Minibinder mutations against a Prosopis alba ubiquitin carboxyl-terminal hydrolase 12-like protein

The surface covered by the binder consisted mainly of β-strands and neighbouring loops, with aromatic and aliphatic side chains lying among charged ones. It belonged to the ubiquitin carboxyl-terminal hydrolase 12-like protein of Prosopis alba, and the sequence used may be just one domain. The structures and binding outcomes below are all predictions, with no affinity measurements behind them.

Target sequence: MEPTDILVTSKKIAWTIGNFSSLKTNAPHYSDPFTAGHCSWKVAIYRGLEDEKYLGIFLCVADTSTLPQGWSIDAHLTIMVINQISSQKSYAKGLRHKFRASERVRGFRSFMDLTELQDPSSGYILNDYLTVEVEFLELKSESVQPSLLANPTDDEALSVDFKDLAQIERPWCHS

Starting 70-residue binder: MEEEARRAYEAADRVLRQLQLGGRRYTLRLKEYYPDSNVYLFELIDENGDEYALLYDADEEDVDILNFED

Backbone model:
Amino acid sequence: MEPTDILVTSKKIAWTIGNFSSLKTNAPHYSDPFTAGHCSWKVAIYRGLEDEKYLGIFLCVADTSTLPQGWSIDAHLTIMVINQISSQKSYAKGLRHKFRASERVRGFRSFMDLTELQDPSSGYILNDYLTVEVEFLELKSESVQPSLLANPTDDEALSVDFKDLAQIERPWCHS
Amino acid sequence: MEEEARRAYEAADRVLRQLQLGGRRYTLRLKEYYPDSNVYLFELIDENGDEYALLYDADEEDVDILNFED
Repeated sequence: MEPTDILVTSKKIAWTIGNFSSLKTNAPHYSDPFTAGHCSWKVAIYRGLEDEKYLGIFLCVADTSTLPQGWSIDAHLTIMVINQISSQKSYAKGLRHKFRASERVRGFRSFMDLTELQDPSSGYILNDYLTVEVEFLELKSESVQPSLLANPTDDEALSVDFKDLAQIERPWCHS
Repeated sequence: MEEEARRAYEAADRVLRQLQLGGRRYTLRLKEYYPDSNVYLFELIDENGDEYALLYDADEEDVDILNFED
């Protein structure tokens, strides 16, 4: 089993989005790509996805062409919408996910209620600008099959509640 | 419109096969079309019954598979 490169970074990336009210619904709007942990990333927002009630925010691996076959990136991060009137009211959600080719995009369909976000008195949107920050707390790159014995210790709470999604199994491909 | 939906299905199937999901079972069901963005939303269900959103952008001819935390 090859050793895994572990790169712990506290990189914080800010993306300011103008003309928010003019963004199309049910379509992604992307940041410019940025680098963290030797990988290219981008952020996508949705001004409504499906029911148009919520701001959606997703983190994407932006350029996989330089990544080795079978790549994976175990990422621990926070996504935050900045309150421009009172920074203490900025709203954040944590995310832990193993990115790979079949799960290149992960995030929140319902990050924040659009009614609250767009309320002029709430402080998140000012002059039709919105700022989203991503802070990487831990990044770990892999390109090998995990060991069957690679488990966390039984004595520690591993829990972050983002593990409710099922792992992707190997579907057979029929249209 | 029928032709475009078929192209969307074919593009989605090609992407899923390229992601090493080709030996696995899945279903795609067209759920919604958004004319303003020219995006097709599919429900993707794997063999375990887990649901994902698959978006086909017909302007860019690009597919995204969204894995939801919430």

The binder began with its fourth strand hydrogen-bonded, backbone to backbone, to the target's Val105 and Gly107. Each variant was made from the best design so far and compared with it.

Variant 1. Aspartate was put in place of Leu21, a binder loop residue that only grazed the target's Ser102. Predicted affinity stayed about level, and the starting design was retained. The binder shifted and Asp21 found no lasting partner, suggesting that this position contributed little.

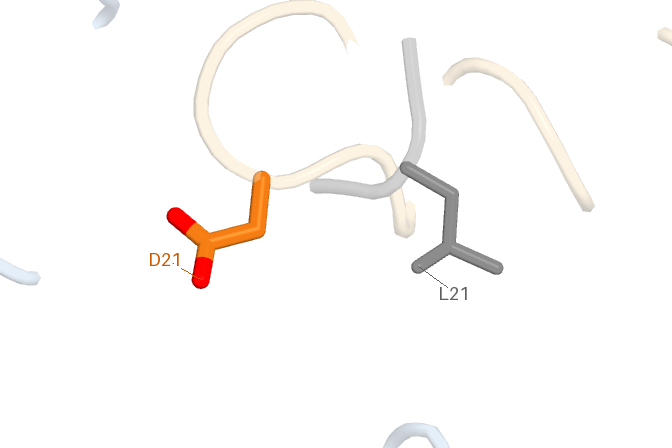
Aspartate in place of Leu21, with the old side chain gray and the new one orange; target residues, blue in the close-ups, are too distant to appear here. In every panel, a dashed line is a polar contact in that particular model; the discussion ignores those that don't recur across predictions.

Variant 2. The binder received arginine in place of Val39, on its second strand, where valine had made only faint contact with the target's Asn26. The mutation was predicted to stabilize the complex and was carried forward. In an adjusted pose, Arg39 lay against the target's Ala27 and Pro28. Its longer side chain probably reached loop surface that valine could not.

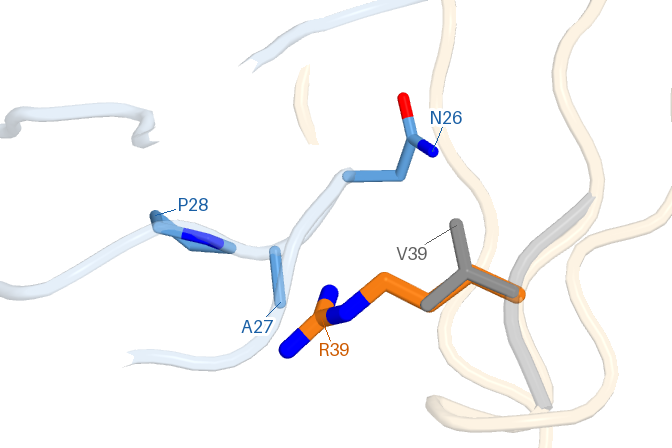
Arginine in place of Val39, beside the target's Asn26, Ala27 and Pro28.

Variant 3. This variant combined serine in place of Leu55 with glutamine in place of Asp64. Leu55, on the binder's third strand, had rested on the target's Tyr46, while Asp64, on the fourth, had hydrogen-bonded to the target's Tyr30 and formed a salt bridge with Arg104. The predicted effect was strongly negative, and both mutations were dropped. No reliable binding arrangement emerged. Losing either the hydrophobic contact or the charge pair could have been responsible.

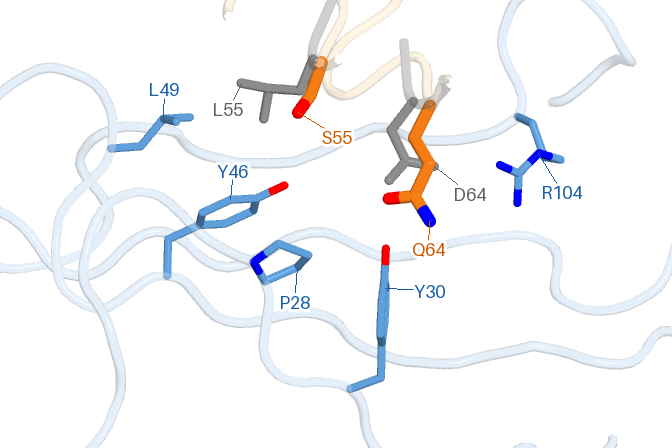
Serine in place of Leu55 and glutamine in place of Asp64, overlaid on the earlier pose near the target's Tyr30, Tyr46 and Arg104.

Variant 4. Methionine went in place of Tyr34, whose ring, on the binder's first strand, leaned on the target's Asn26. The variant ranked far worse and was discarded. It could not be positioned on the target with confidence, perhaps because a flexible chain supported the Asn26 loop less well than a flat ring.

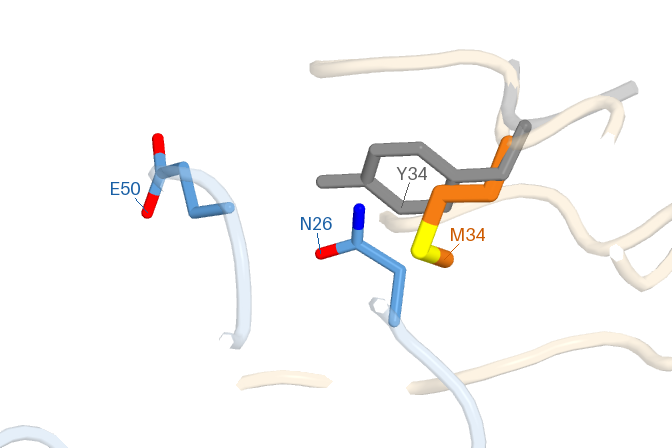
Methionine in place of Tyr34, overlaid on the earlier pose near the target's Asn26 and Glu50.

Variant 5. The binder's helix took leucine in place of Arg17, which had hydrogen-bonded to the backbone of the target's Leu158 and lain against Leu158 and Ser159. Predicted affinity decreased sharply, so arginine stayed. The variant's placement was uncertain. Leucine's side chain cannot donate a hydrogen bond, which may have mattered in the pose held at this stage.

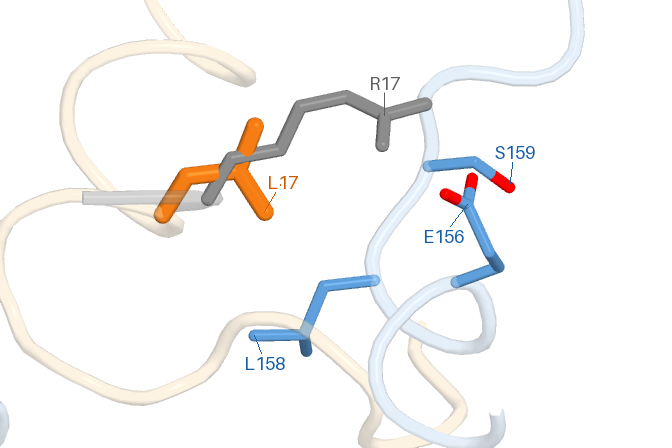
Leucine in place of Arg17, overlaid on the earlier pose near the target's Glu156, Leu158 and Ser159.

Variant 6. Arginine was tried in place of Lys31, a residue on the binder's first strand that formed a salt bridge with the target's Glu50. The mutation was predicted to destabilize the complex severely and was not kept. No dependable pose was found. The positive charge was preserved, so arginine's bulk or geometry may have been at fault, though the contacts did not settle this.

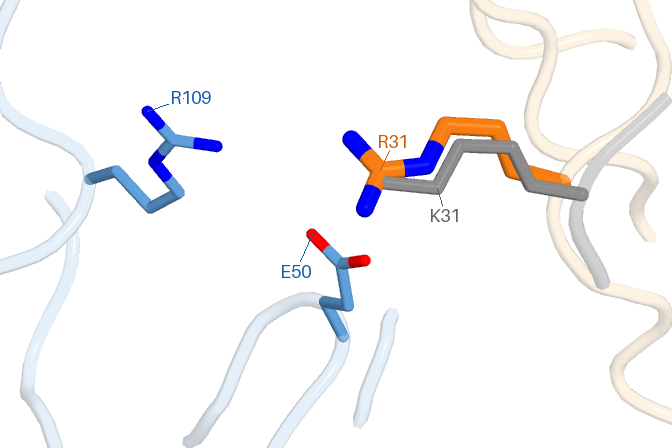
Arginine in place of Lys31, overlaid on the earlier pose near the target's Glu50 and Arg109.

Variant 7. The mutations were phenylalanine in place of Tyr52, on the binder's third strand, and glycine in place of Asn67, on its fourth. Tyr52 had hydrogen-bonded to the target's Glu103. Asn67 had paired its backbone with the target's Val105 and Gly107, and had both touched and hydrogen-bonded to Arg106. Predicted affinity increased, making this the best design so far. The pose moved, Phe52 had no consistent contact, and Gly67 kept only the backbone pairing. Trimming the side chains may have let the strands settle together, but neither mutation could be credited individually.

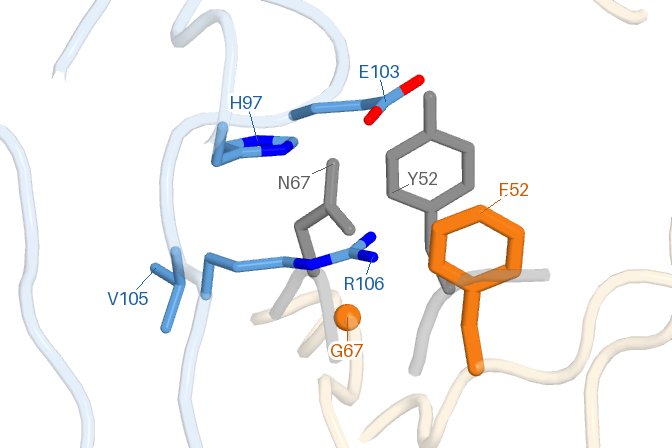
Phenylalanine in place of Tyr52 and glycine in place of Asn67, with the target's His97, Glu103, Val105 and Arg106.

Variant 8. Valine was put in place of Ser37, a binder loop residue that brushed the target's Asn26 and Ala27. The predicted effect was positive, and the valine was carried forward. Val37 nestled against the target's Lys24 and Ala27, and as the binder shifted, its Leu19 gained contact with the target's Ala101. A small nonpolar group probably suited the alanine and the hydrocarbon stem of the lysine better than a hydroxyl did.

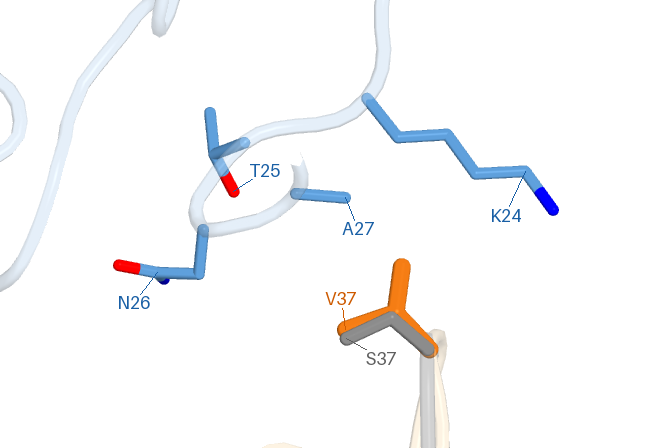
Valine in place of Ser37, beside the target loop from Lys24 to Ala27.

Variant 9. The binder carried phenylalanine in place of Tyr34 and aspartate in place of Glu69. Tyr34 had rested on the target's Asn26. Glu69, just past the fourth strand, had touched the target's Leu95 and Phe108, formed a salt bridge with Arg106 and made a backbone hydrogen bond with Gly107. The variant ranked about the same and was not adopted. Asp69 kept all those contacts, and Phe34 met both Asn26 and Glu50 on the target, suggesting that its ring mattered more than the hydroxyl. Other changes may have offset one another: the binder's Val37 reached Asn26, but its Phe68 lost the target's Phe58 and its Glu32 neared the like-charged Glu50.

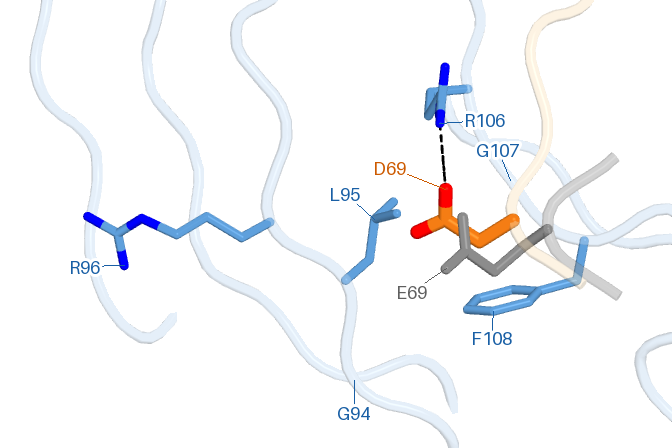
Aspartate in place of Glu69, among the target's Leu95, Arg106, Gly107 and Phe108.

Variant 10. Phenylalanine in place of Leu19 was paired with tyrosine in place of Phe68. Leu19, in the binder's helix, had touched the target's Ala101 and Ser102. Phe68, on the fourth strand, had lain against the target's Phe58 and Arg109, with a backbone hydrogen bond to Arg106. Predicted affinity decreased, and neither mutation was kept. Both new residues retained the old partners in a shifted pose, and the binder's Glu69 added packing against Arg106, so the contacts did not explain the decline.

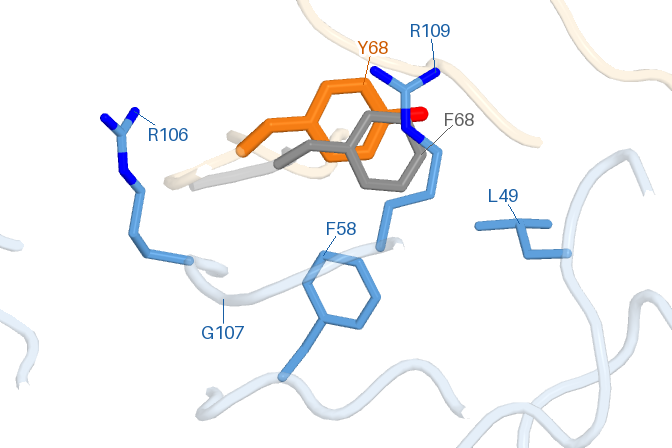
Tyrosine in place of Phe68, near the target's Leu49, Phe58, Arg106 and Arg109.

Variant 11. Alanine went in place of Val63, a fourth-strand binder residue with no regular target contact, alongside aspartate in place of Glu69, the partner of the target's Arg106. The predicted effect was neutral, leaving the best design so far unchanged. Ala63 stayed clear of the target, while Asp69 again preserved the salt bridge, packing and backbone bond. Either acidic side chain appeared able to serve there.

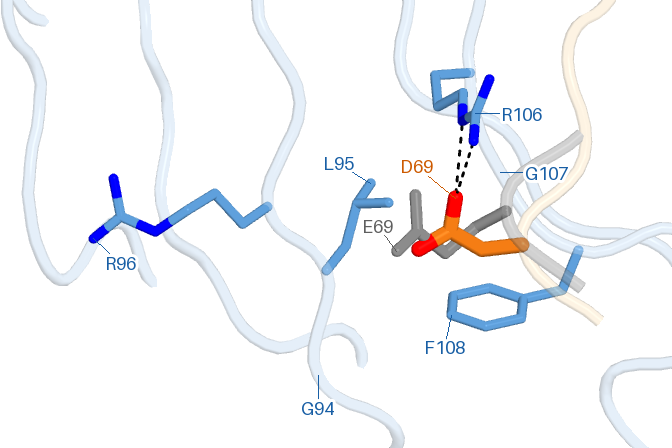
Aspartate in place of Glu69, with the target's Leu95, Arg96, Arg106 and Phe108.

Variant 12. The binder took tyrosine in place of Glu2, a helix residue outside the interface, and leucine in place of Glu69, which had bridged to the target's Arg106. Together they were predicted to destabilize the complex, and both were dropped. Tyr2 made no lasting contact. Leu69 kept the backbone bond and lay against the target's Leu95 and Arg106 through Phe108, and the binder's Asp70 gained a hydrogen bond to the target's Arg109 backbone. The missing salt bridge was the likeliest cause, although Tyr2 could not be ruled out.

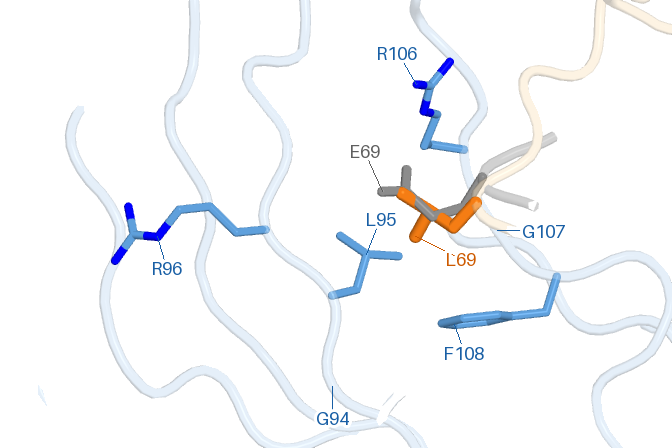
Leucine in place of Glu69, among the target's Leu95, Arg106, Gly107 and Phe108.

Variant 13. Tyrosine in place of Phe68 was tested alone, at the binder position lying against the target's Phe58 and Arg109. It ranked worse, so phenylalanine remained. The pose moved but the partners were the same, and the added hydroxyl may have been crowded or poorly solvated near Phe58. This mutation could therefore have accounted for the decline in variant 10.

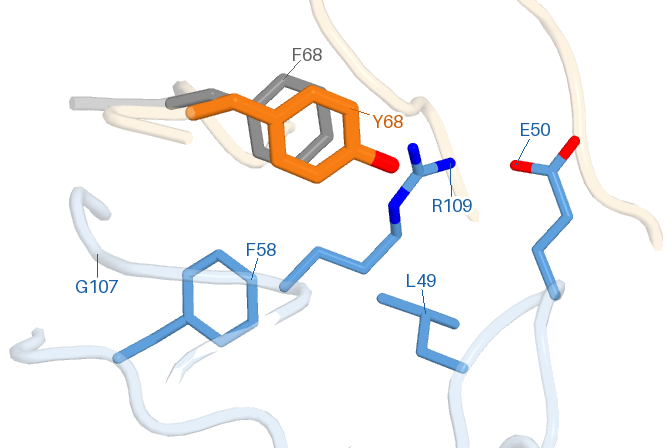
Tyrosine in place of Phe68, with the target's Leu49, Glu50, Phe58 and Arg109.

Variant 14. Glutamate was put in place of Arg17, a binder helix residue that by this stage no longer held the target consistently. Predicted affinity hardly changed, and the mutation was set aside. Glu17 also lacked a partner, while a shift brought the binder's Val37 against the target's Asn26. The contrast with variant 5 may have reflected the intervening changes in pose, or a surface position that tolerated charged residues better than leucine.

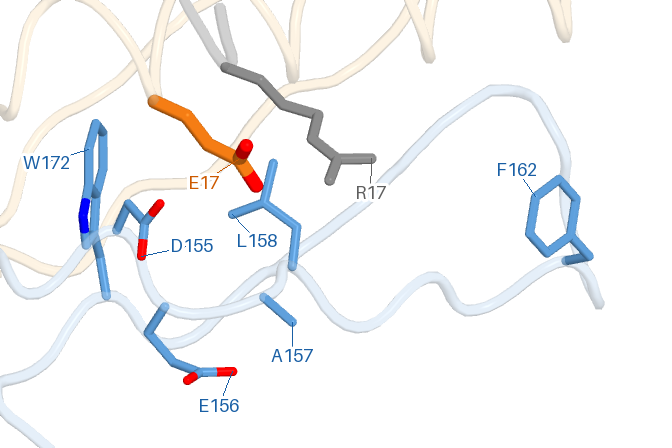
Glutamate in place of Arg17, near the target's Asp155, Glu156, Ala157 and Leu158.

Variant 15. A binder loop received glutamate in place of Gly22, which had only skimmed the target's Ala157 and Leu158. The variant ranked level with the best design so far and did not replace it. Glu22 found no stable contact, and the binder's Leu19 slipped off the target's Ala101, apparently at little cost.

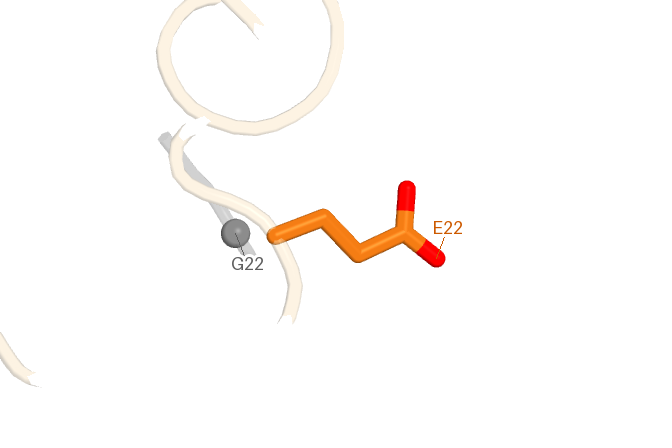
Glutamate in place of Gly22, with no target residue near enough to be drawn.

Variant 16. Tyrosine went in place of Glu51, on the binder's third strand, where the acid had formed a salt bridge with the target's Arg109. The predicted effect was negative, and glutamate was retained. In a shifted pose, Tyr51 hydrogen-bonded to the target's Glu50, which probably did not make up for the lost charge pair.

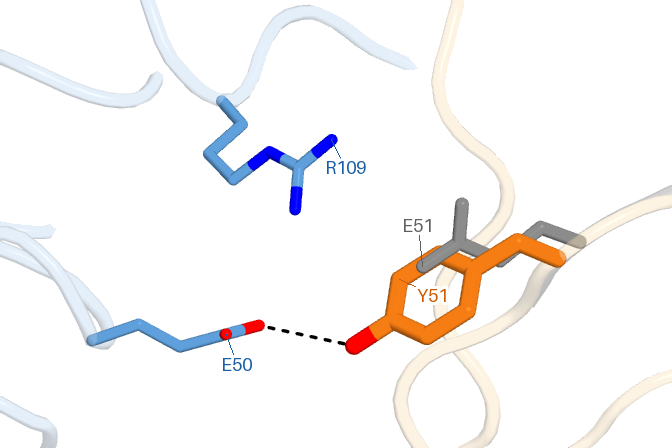
Tyrosine in place of Glu51, near the target's Glu50 and Arg109.

The best design overall was variant 8, which ranked far better than the start and had a confidently predicted interface. It carried valine in place of Ser37, arginine in place of Val39, phenylalanine in place of Tyr52 and glycine in place of Asn67. In its model, Phe52 rested on the target's Glu103, and Arg39 also hydrogen-bonded to the backbone of the target's Asn26.

Final binder: MEEEARRAYEAADRVLRQLQLGGRRYTLRLKEYYPDVNRYLFELIDENGDEFALLYDADEEDVDILGFED

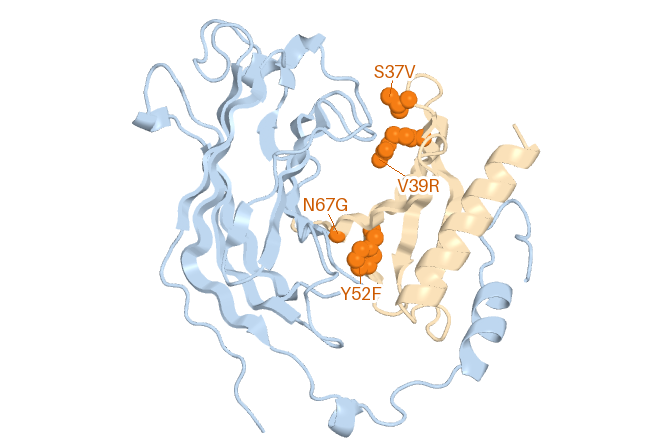
The final complex, with the target pale blue, the binder pale orange and the side chains that differ from the start as orange spheres.

Overall, the predictions favored a binder strand paired with the target's Val105 and Gly107, with Leu55, Leu66 and Phe68 covering the hydrophobic patch around the target's Tyr46 and Phe58. Glycine at binder position 67 was favored together with Phe52. Around this core, the target's charges were best met by opposite ones: binder Lys31 for Glu50, Glu51 for Arg109, Asp64 for Arg104, and either acid at position 69 for Arg106. The target loop from Lys24 to Pro28 favored an aromatic ring at binder position 34, a small nonpolar side chain at 37 and arginine's reach at 39.

The predictions argued against tyrosine at binder positions 51 and 68, methionine at 34, arginine at 31 and, at least in the earlier pose, leucine at 17. Serine at 55, glutamine at 64 and leucine at 69 were also suspect, although each was tested only alongside another mutation.